# Shaping a nanobody against a phage DnaA domain protein

Our target was a Caudoviricetes protein containing a C-terminal domain of the chromosomal replication initiator DnaA: MNCQKLKNDFINMKDKTLKEVCDILRKYDMNWEISLSYFVAGLFGVDRADMLSKDRSKDIVYARWFYWYVLREVCKKDYETIAQEVSIDDAIFVTSSIYQGISNMQELISSNSFYRDKWMIVKSMVSLKKPA

Our starting binder was a nanobody of 122 residues: QVQLQESGGGLVQAGGSLRLSCAVSGSGIRILFLDWYRQAPGKQRELVASLAGIGDASYADSVKGRFTITRDNAKNTVYLQMNSLKPEDTAVYYCHANVLDRSRGGQVLDYWGQGTQVTVSS

Modelled complex:
Amino acid sequence: MNCQKLKNDFINMKDKTLKEVCDILRKYDMNWEISLSYFVAGLFGVDRADMLSKDRSKDIVYARWFYWYVLREVCKKDYETIAQEVSIDDAIFVTSSIYQGISNMQELISSNSFYRDKWMIVKSMVSLKKPA
Amino acid sequence: QVQLQESGGGLVQAGGSLRLSCAVSGSGIRILFLDWYRQAPGKQRELVASLAGIGDASYADSVKGRFTITRDNAKNTVYLQMNSLKPEDTAVYYCHANVLDRSRGGQVLDYWGQGTQVTVSS
């Protein structure tokens, strides 16, 4: 899969309707477990590299917490595993930071339609992978 | 209503220390970020320290190693411990909170304190 083509098609995902998102996902026959970080970055309209870094811009941090939430809820990973997997090079995230970020995102999803709608898109993506 | 109240500013000699406090009050909120900014006369407001979560502190290069941001979750209070103060640290220091406000439809909002003056004499 061409990473640049994937990144380009996911650009401005935040502005797309549910139908448009589904059409993009079908186009790639998505290996979603490989592409989750690209998908979430696209969904939030942020640079994937920034999302995976220690960048402290609030829009970047919200996308990062959402990505961790997806790893927890969809991939069923525990907090220690997430902390190990998202800590790359000099960007180290401790388990307590993972817990706090996921807890904040859980509150955002439960209380704020912007985040709840994005979570519904993710759940729809996961459902598209199920056999008929 | 969400309110931020700063305290602990004042006049101090170079090399001295001050501890700023910011109490955040309001019901139905979840605090996402707590920050300190400062604004010297004739300059733009700049981020000094930021706290996202418990262990996720960051600092401006000009204050690294001298300033420490901490949070008391039980009191909803953020602190800025300022050590080895220099005359160039003279500014109005502002507390800032980024919060999820459940009483306002789950909006994520920014709130500011009124500021506290810190003056460092040589």
């Amino acid at each position: 899969m061409n990473c640049q083509k994937l990144k380009n098609d996911f650009i401005n995902m935040k502005d797309k309707t549910l139908k448009e998102v589904c059409d993009i996902l079908r186009k790639y026959d998505m290996n979603w477990e490989i592409s989750l970080s690209y998908f979430v970055a696209g969904l939030f309209g942020v640079d994937r590299a920034d999302m995976l870094s220690k960048d402290r811009s609030k829009d970047i941090v919200y996308a990062r917490w959402f990505y961790w939430y997806v790893l927890r809820e969809v991939c069923k990973k525990d907090y220690e595993t997430i902390a190990q997997e998202v800590s790359i090079d000099d960007a180290i995230f401790v388990t307590s930071s993972i817990y706090q970020g996921i807890s904040n995102m859980q509150e955002l999803i439960s209380s704020n339609s912007f985040y709840r709608d994005k979570w519904m898109i993710v759940k729809s993506m996961v459902s598209l992978k199920k056999p008929a | 209503q969400v309110q931020l109240q700063e305290s602990g500013g004042g006049l101090v000699q170079a090399g001295g220390s001050l501890r700023l406090s910011c109490a955040v009050s309001g019901s139905g909120i979840r605090i996402l970020f707590l920050d300190w900014y400062r604004q010297a006369p004739g300059k733009q407001r700049e981020l000094v320290a930021s706290l996202a979560g418990i262990g996720d502190a960051s600092y401006a290069d000009s204050v690294k190693g001298r300033f420490t941001i901490t949070r008391d979750n039980a009191k909803n209070t953020v602190y800025l411990q300022m050590n080895s103060l220099k005359p160039e640290d003279t500014a109005v220091y502002y507390c800032h909170a980024n919060v999820l406000d459940r009483s306002r439809g789950g909006q994520v909002l920014d709130y500011w304190g009124q500021g506290t003056q810190v003056t460092v004499s040589s």

The site was mostly helical. One stretch of the target offered positively charged R56 and K58, along with nonpolar V61 and aromatic Y62 and W65. Another, from S96 to N112, was largely polar. Both chains are numbered sequentially, without an antibody scheme, and every mutation was in the binder. All the structures and binding effects here were predicted by computer, not measured at the bench.

## CDR1 and the loops around it

Let's begin with L32V and I54F, with the starting design as the running best. L32, in CDR1, lay against target W65 and N104, while I54, in CDR2, grazed target Q100. Of the two designs, the running best was predicted to bind far better. The mutant had no reliable pose, so its contacts could not tell us why.

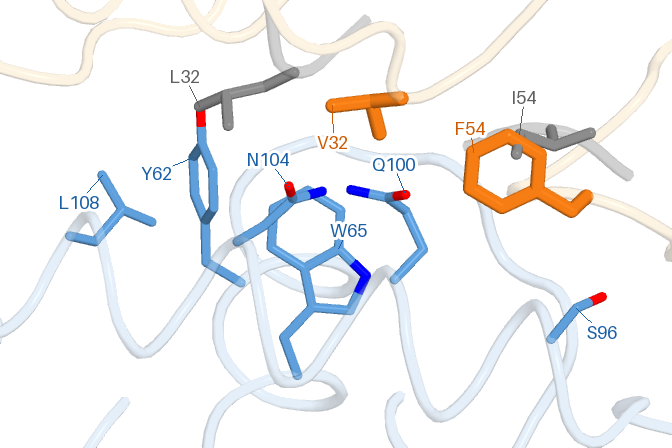
L32V and I54F near target W65, Q100 and N104, with old side chains gray, new ones orange and target residues blue. Throughout, dashed lines are the polar contacts of just the one model drawn; the text goes by what most predictions agree on, which may be fewer bonds.

What about L32V alone, at that same contact with target W65 and N104? The modeled complex seemed much more loosely bound, with no dependable placement. Valine is shorter and branches nearer the backbone, so it probably could not fill leucine's space.

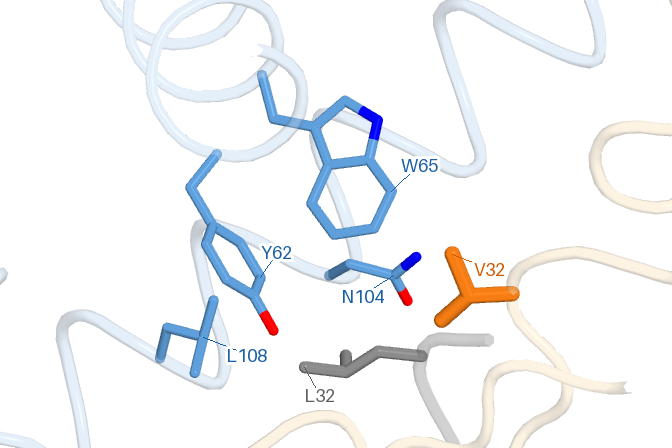
L32V beside target Y62, W65, N104 and L108.

The next mutant combined L32Q, D56Q and G106S. Besides the leucine's packing, this involved D56 in CDR2, which formed salt bridges with target K54 and R56, and G106 in CDR3, which made a backbone hydrogen bond to target N112. The model suggested greatly loosened binding and gave no trustworthy pose. Lost charge pairing may have contributed, but the three effects could not be separated.

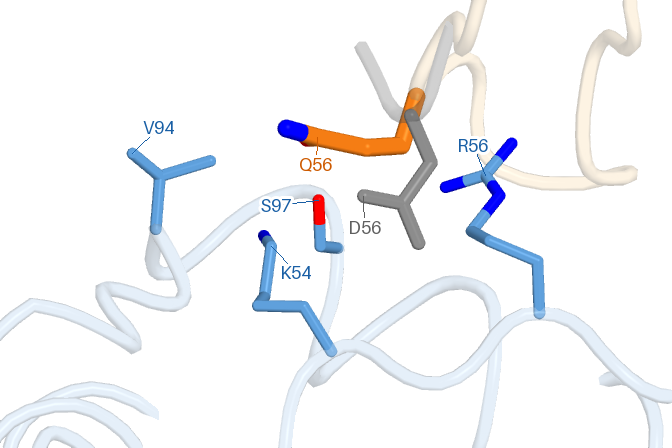
D56Q, overlaid on the earlier design's pose, near target K54 and R56.

L100Y and G105D both changed CDR3, where L100 rested on target E107, L108 and S111, and G105 brushed that serine. Predicted binding appeared sharply diminished, and the pose was uncertain. The ring may have been too bulky, or the aspartate unwelcome near target E107.

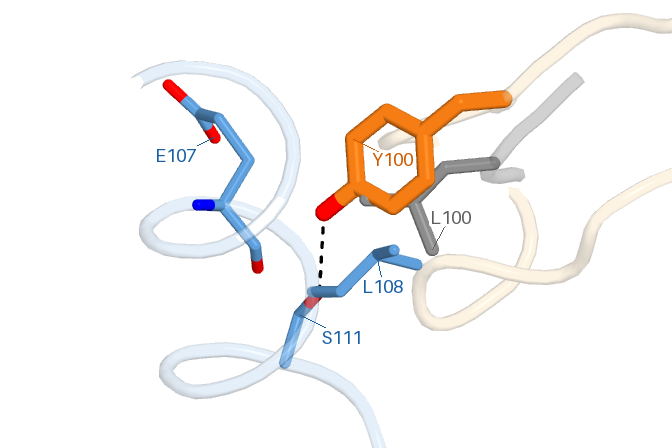
L100Y beside target E107, L108 and S111.

L32N put a polar amide in place of the leucine touching target W65 and N104. The running best was by far the better predicted binder, and the mutant found no convincing pose. Together with valine, this suggested that the position needed both leucine's shape and its nonpolar surface.

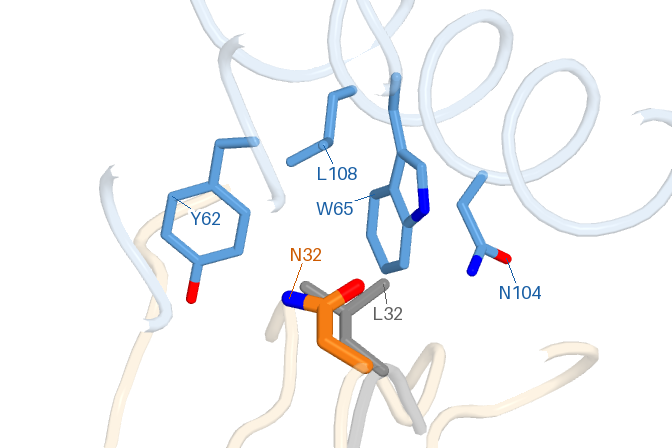
L32N, overlaid on the earlier design's pose, near target W65 and N104.

## Target Y62 and the CDR2 loop

N98Q lengthened a CDR3 side chain that touched target K58 and hydrogen-bonded to target Y62. The modeled complex seemed more tightly bound, and this mutant became the running best. Glutamine kept the hydrogen bond, binder L32 and F33 now packed against target Y62, and binder I54 settled onto target Q100. The extra reach may have seated the loops better, outweighing the lost packing on target K58 and the lost salt bridge from binder D56 to target K54.

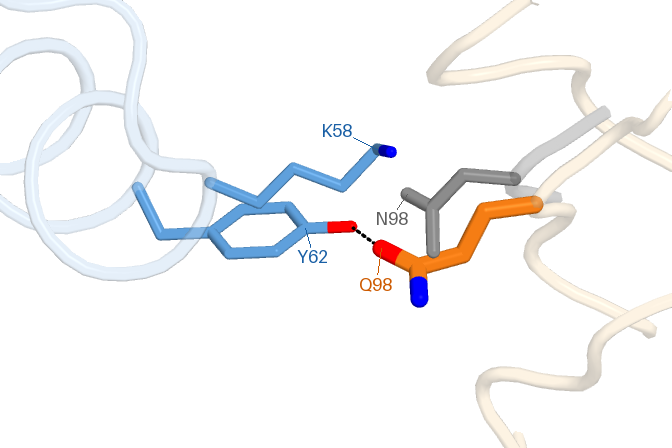
N98Q beside target K58 and Y62.

Onto that design came S50T, G53S and L100Y. In CDR2, S50 had no lasting contact and G53 skimmed target W65, Q100 and N104, while L100 in CDR3 lay on target E107, L108 and S111. Modeling suggested much looser binding, with no reliable pose. Both mutants containing tyrosine at 100 had now fared badly, though neither isolated it.

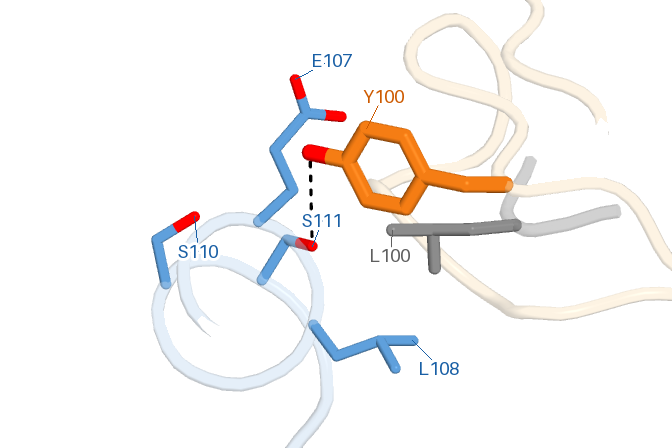
L100Y near target E107, L108, S110 and S111.

Now take I54V, D56G and G106N. I54 touched target Q100, D56 formed a salt bridge with target R56 and a hydrogen bond with target S97, and G106 bonded to target N112. Computed binding appeared greatly diminished. Without a credible pose, the missing aspartate was only one possible cause.

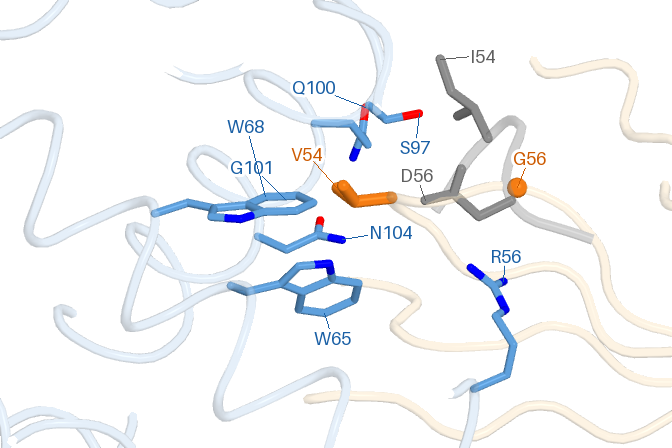
I54V and D56G, overlaid on the earlier design's pose, near target R56, S97 and Q100.

G53I and Q107N changed two light contacts, the glycine's with target W65, Q100 and N104, and the CDR3 glutamine's with target N112. The prediction strongly preferred the running best and left the mutant's placement unresolved. Perhaps position 53 had no room for a side chain, which would also fit the mutant containing G53S.

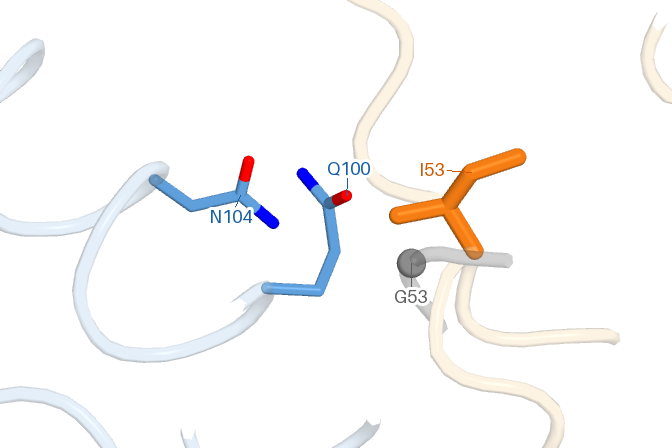
G53I beside target Q100 and N104.

Then came I31L, A52I and G55D. Neither I31 in CDR1 nor G55 in CDR2 had a steady partner, and A52 only just reached target V61 and W65. The modeled complex seemed much more tightly bound, and all three mutations were carried forward. I52 packed against target R56, V61 and W65, and binder S50 gained hydrogen bonding to that arginine. D55 lightly touched target S96, S97 and Q100, while L31 still had no steady contact. Filling a hydrophobic gap at 52 was a plausible explanation, although that mutation was never tested alone.

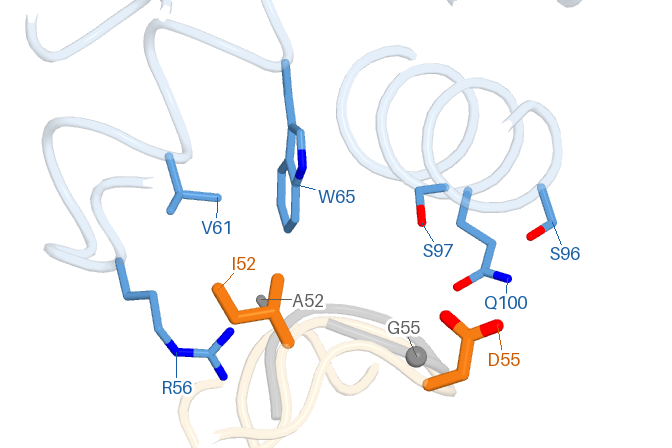
A52I and G55D near target R56, V61, W65 and Q100.

## The hydrophobic patch and its polar rim

R30T and F33P took us back to CDR1. R30 hydrogen-bonded to target N104 and formed a salt bridge with target E107, while F33 spanned target K58, V61, Y62 and W65. The modeled complex suggested looser binding. Threonine offered target E107 a hydrogen bond in place of the salt bridge, and proline missed target V61. Those losses probably outweighed contacts gained elsewhere.

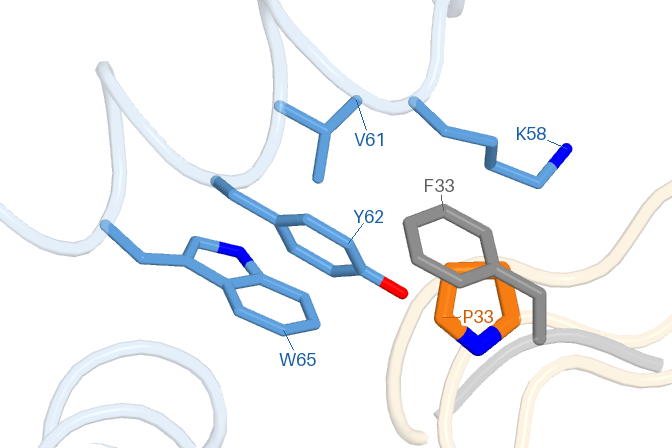
F33P beside target K58, V61, Y62 and W65.

Consider D35E with I54E. D35, in CDR1, paired with target K58, and I54 met target Q100 through packing and a backbone hydrogen bond. Predicted binding appeared enhanced, making this the running best. The glutamates kept the same contacts, which therefore did not explain the gain. A more comfortable reach to the lysine, or a more polar residue at the rim, might have helped.

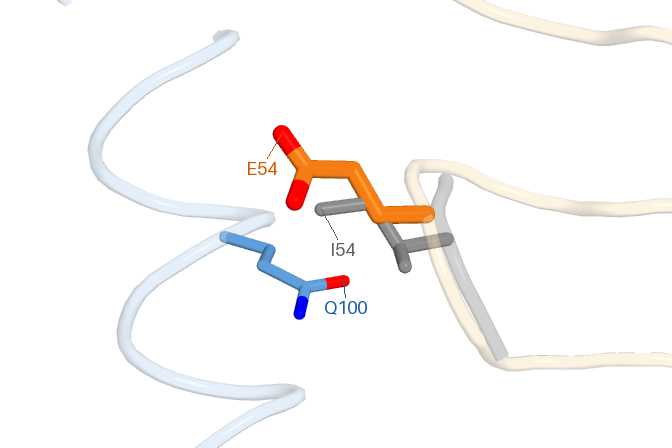
I54E beside target Q100.

E54Q, A57G and L100R followed. E54 lay against target Q100, A57 grazed target R56, and L100 covered target E107, L108 and S111. Of the two designs, the running best was expected to bind far better. No firm pose emerged to explain it, though a long, charged arginine may have been a poor substitute for leucine's packing.

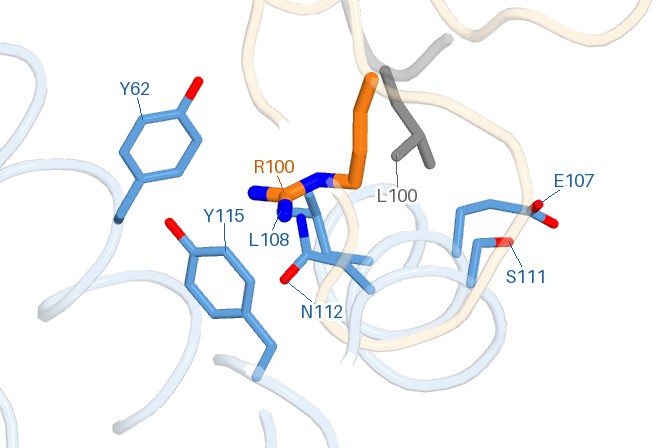
L100R, overlaid on the earlier design's pose, near target E107, L108 and S111.

I52V and E54I shortened the residue touching target R56, V61 and W65 and restored isoleucine beside target Q100. The modeled complex seemed far more loosely bound. V52 reached only target W65, binder F33 lost that tryptophan, and position 54 lost its backbone hydrogen bond. Binder D56 regained target K54, apparently without compensating. This fitted a need for bulk at 52, though either mutation could have mattered.

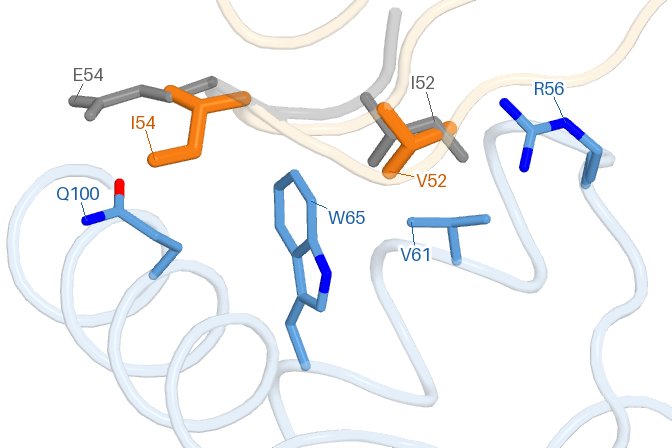
I52V and E54I near target R56, V61, W65 and Q100.

## CDR3 against the target helices

Q98M replaced the glutamine that packed against target K58 and Y62 and hydrogen-bonded to the tyrosine. The model suggested that it greatly loosened binding. Methionine touched only the lysine, while binder L32 lost target Y62 and binder L100 lost target S111. Since methionine is similar in length, the amide was probably what held this region in place.

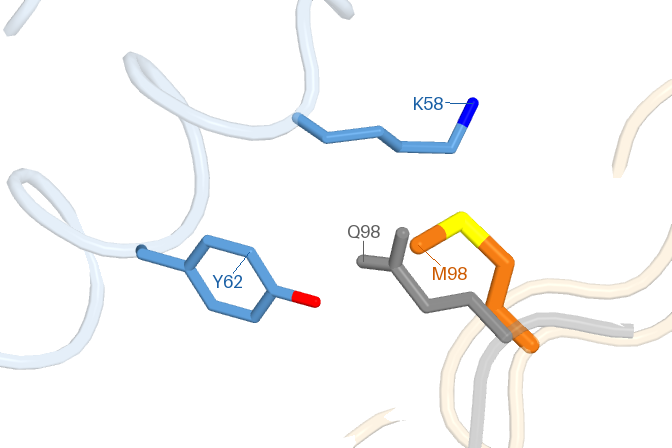
Q98M beside target K58 and Y62.

G106T added a side chain where glycine made its backbone hydrogen bond to target N112. Predicted binding appeared diminished. That bond disappeared, and threonine took over the contact with target S111 from binder L100. Glycine's small size or flexibility likely let the loop lie closer.

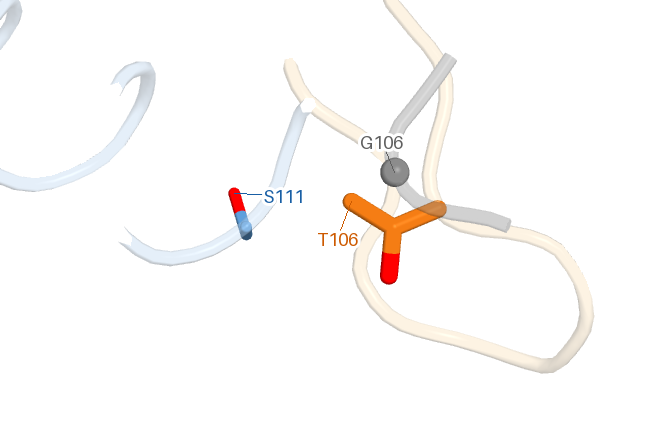
G106T beside target S111.

F33W and Q98R enlarged two residues that both touched target K58 and Y62, with F33 also covering target V61 and W65. The running best was the better predicted binder by a wide margin. Tryptophan gained target R56 but lost both aromatic partners. R98 brought positive charge close to target K58, and binder E35 lost its salt bridge there. Repulsion and crowding may both have contributed.

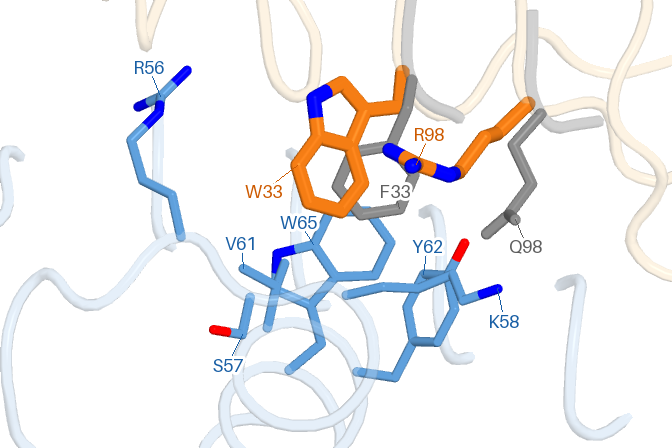
F33W and Q98R near target R56, K58, Y62 and W65.

## The whole interface

The best design overall carried I31L, D35E, A52I, I54E, G55D and N98Q. It had a confidently modeled interface and was predicted to bind far better than the start: QVQLQESGGGLVQAGGSLRLSCAVSGSGIRLLFLEWYRQAPGKQRELVASLIGEDDASYADSVKGRFTITRDNAKNTVYLQMNSLKPEDTAVYYCHAQVLDRSRGGQVLDYWGQGTQVTVSS

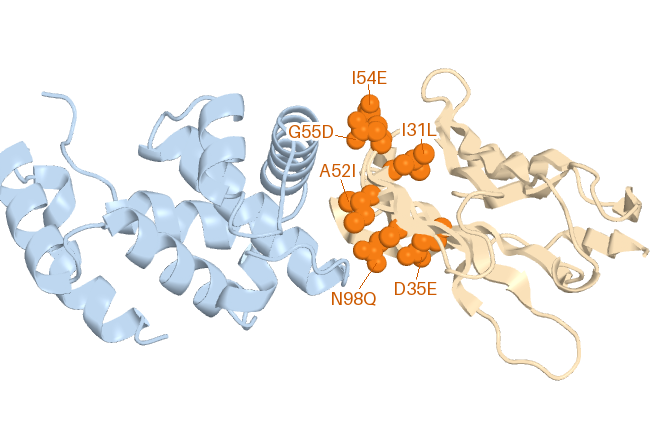
The final complex, with the target pale blue, the binder pale orange and side chains that differ from the start as orange spheres.

So what did this target want? The predictions favored fitted nonpolar side chains over target V61, Y62 and W65: leucine at binder position 32, phenylalanine at 33 and isoleucine at 52. They also favored glutamine at 98, hydrogen-bonded to target Y62, and leucine at 100, against target L108. Around these, the preferred design matched charges, pairing binder E35 with target K58, binder D56 with target R56, and binder R30 and R102 with target E107.

The clearest warnings came from single mutations, where the predictions disfavored a shorter or polar residue at binder position 32, loss of the amide at 98, and threonine in place of glycine at 106. Less directly, the combined mutants argued against enlarging binder G53, removing the charge of D56, replacing L100 with tyrosine or arginine, and placing positive charge beside target K58.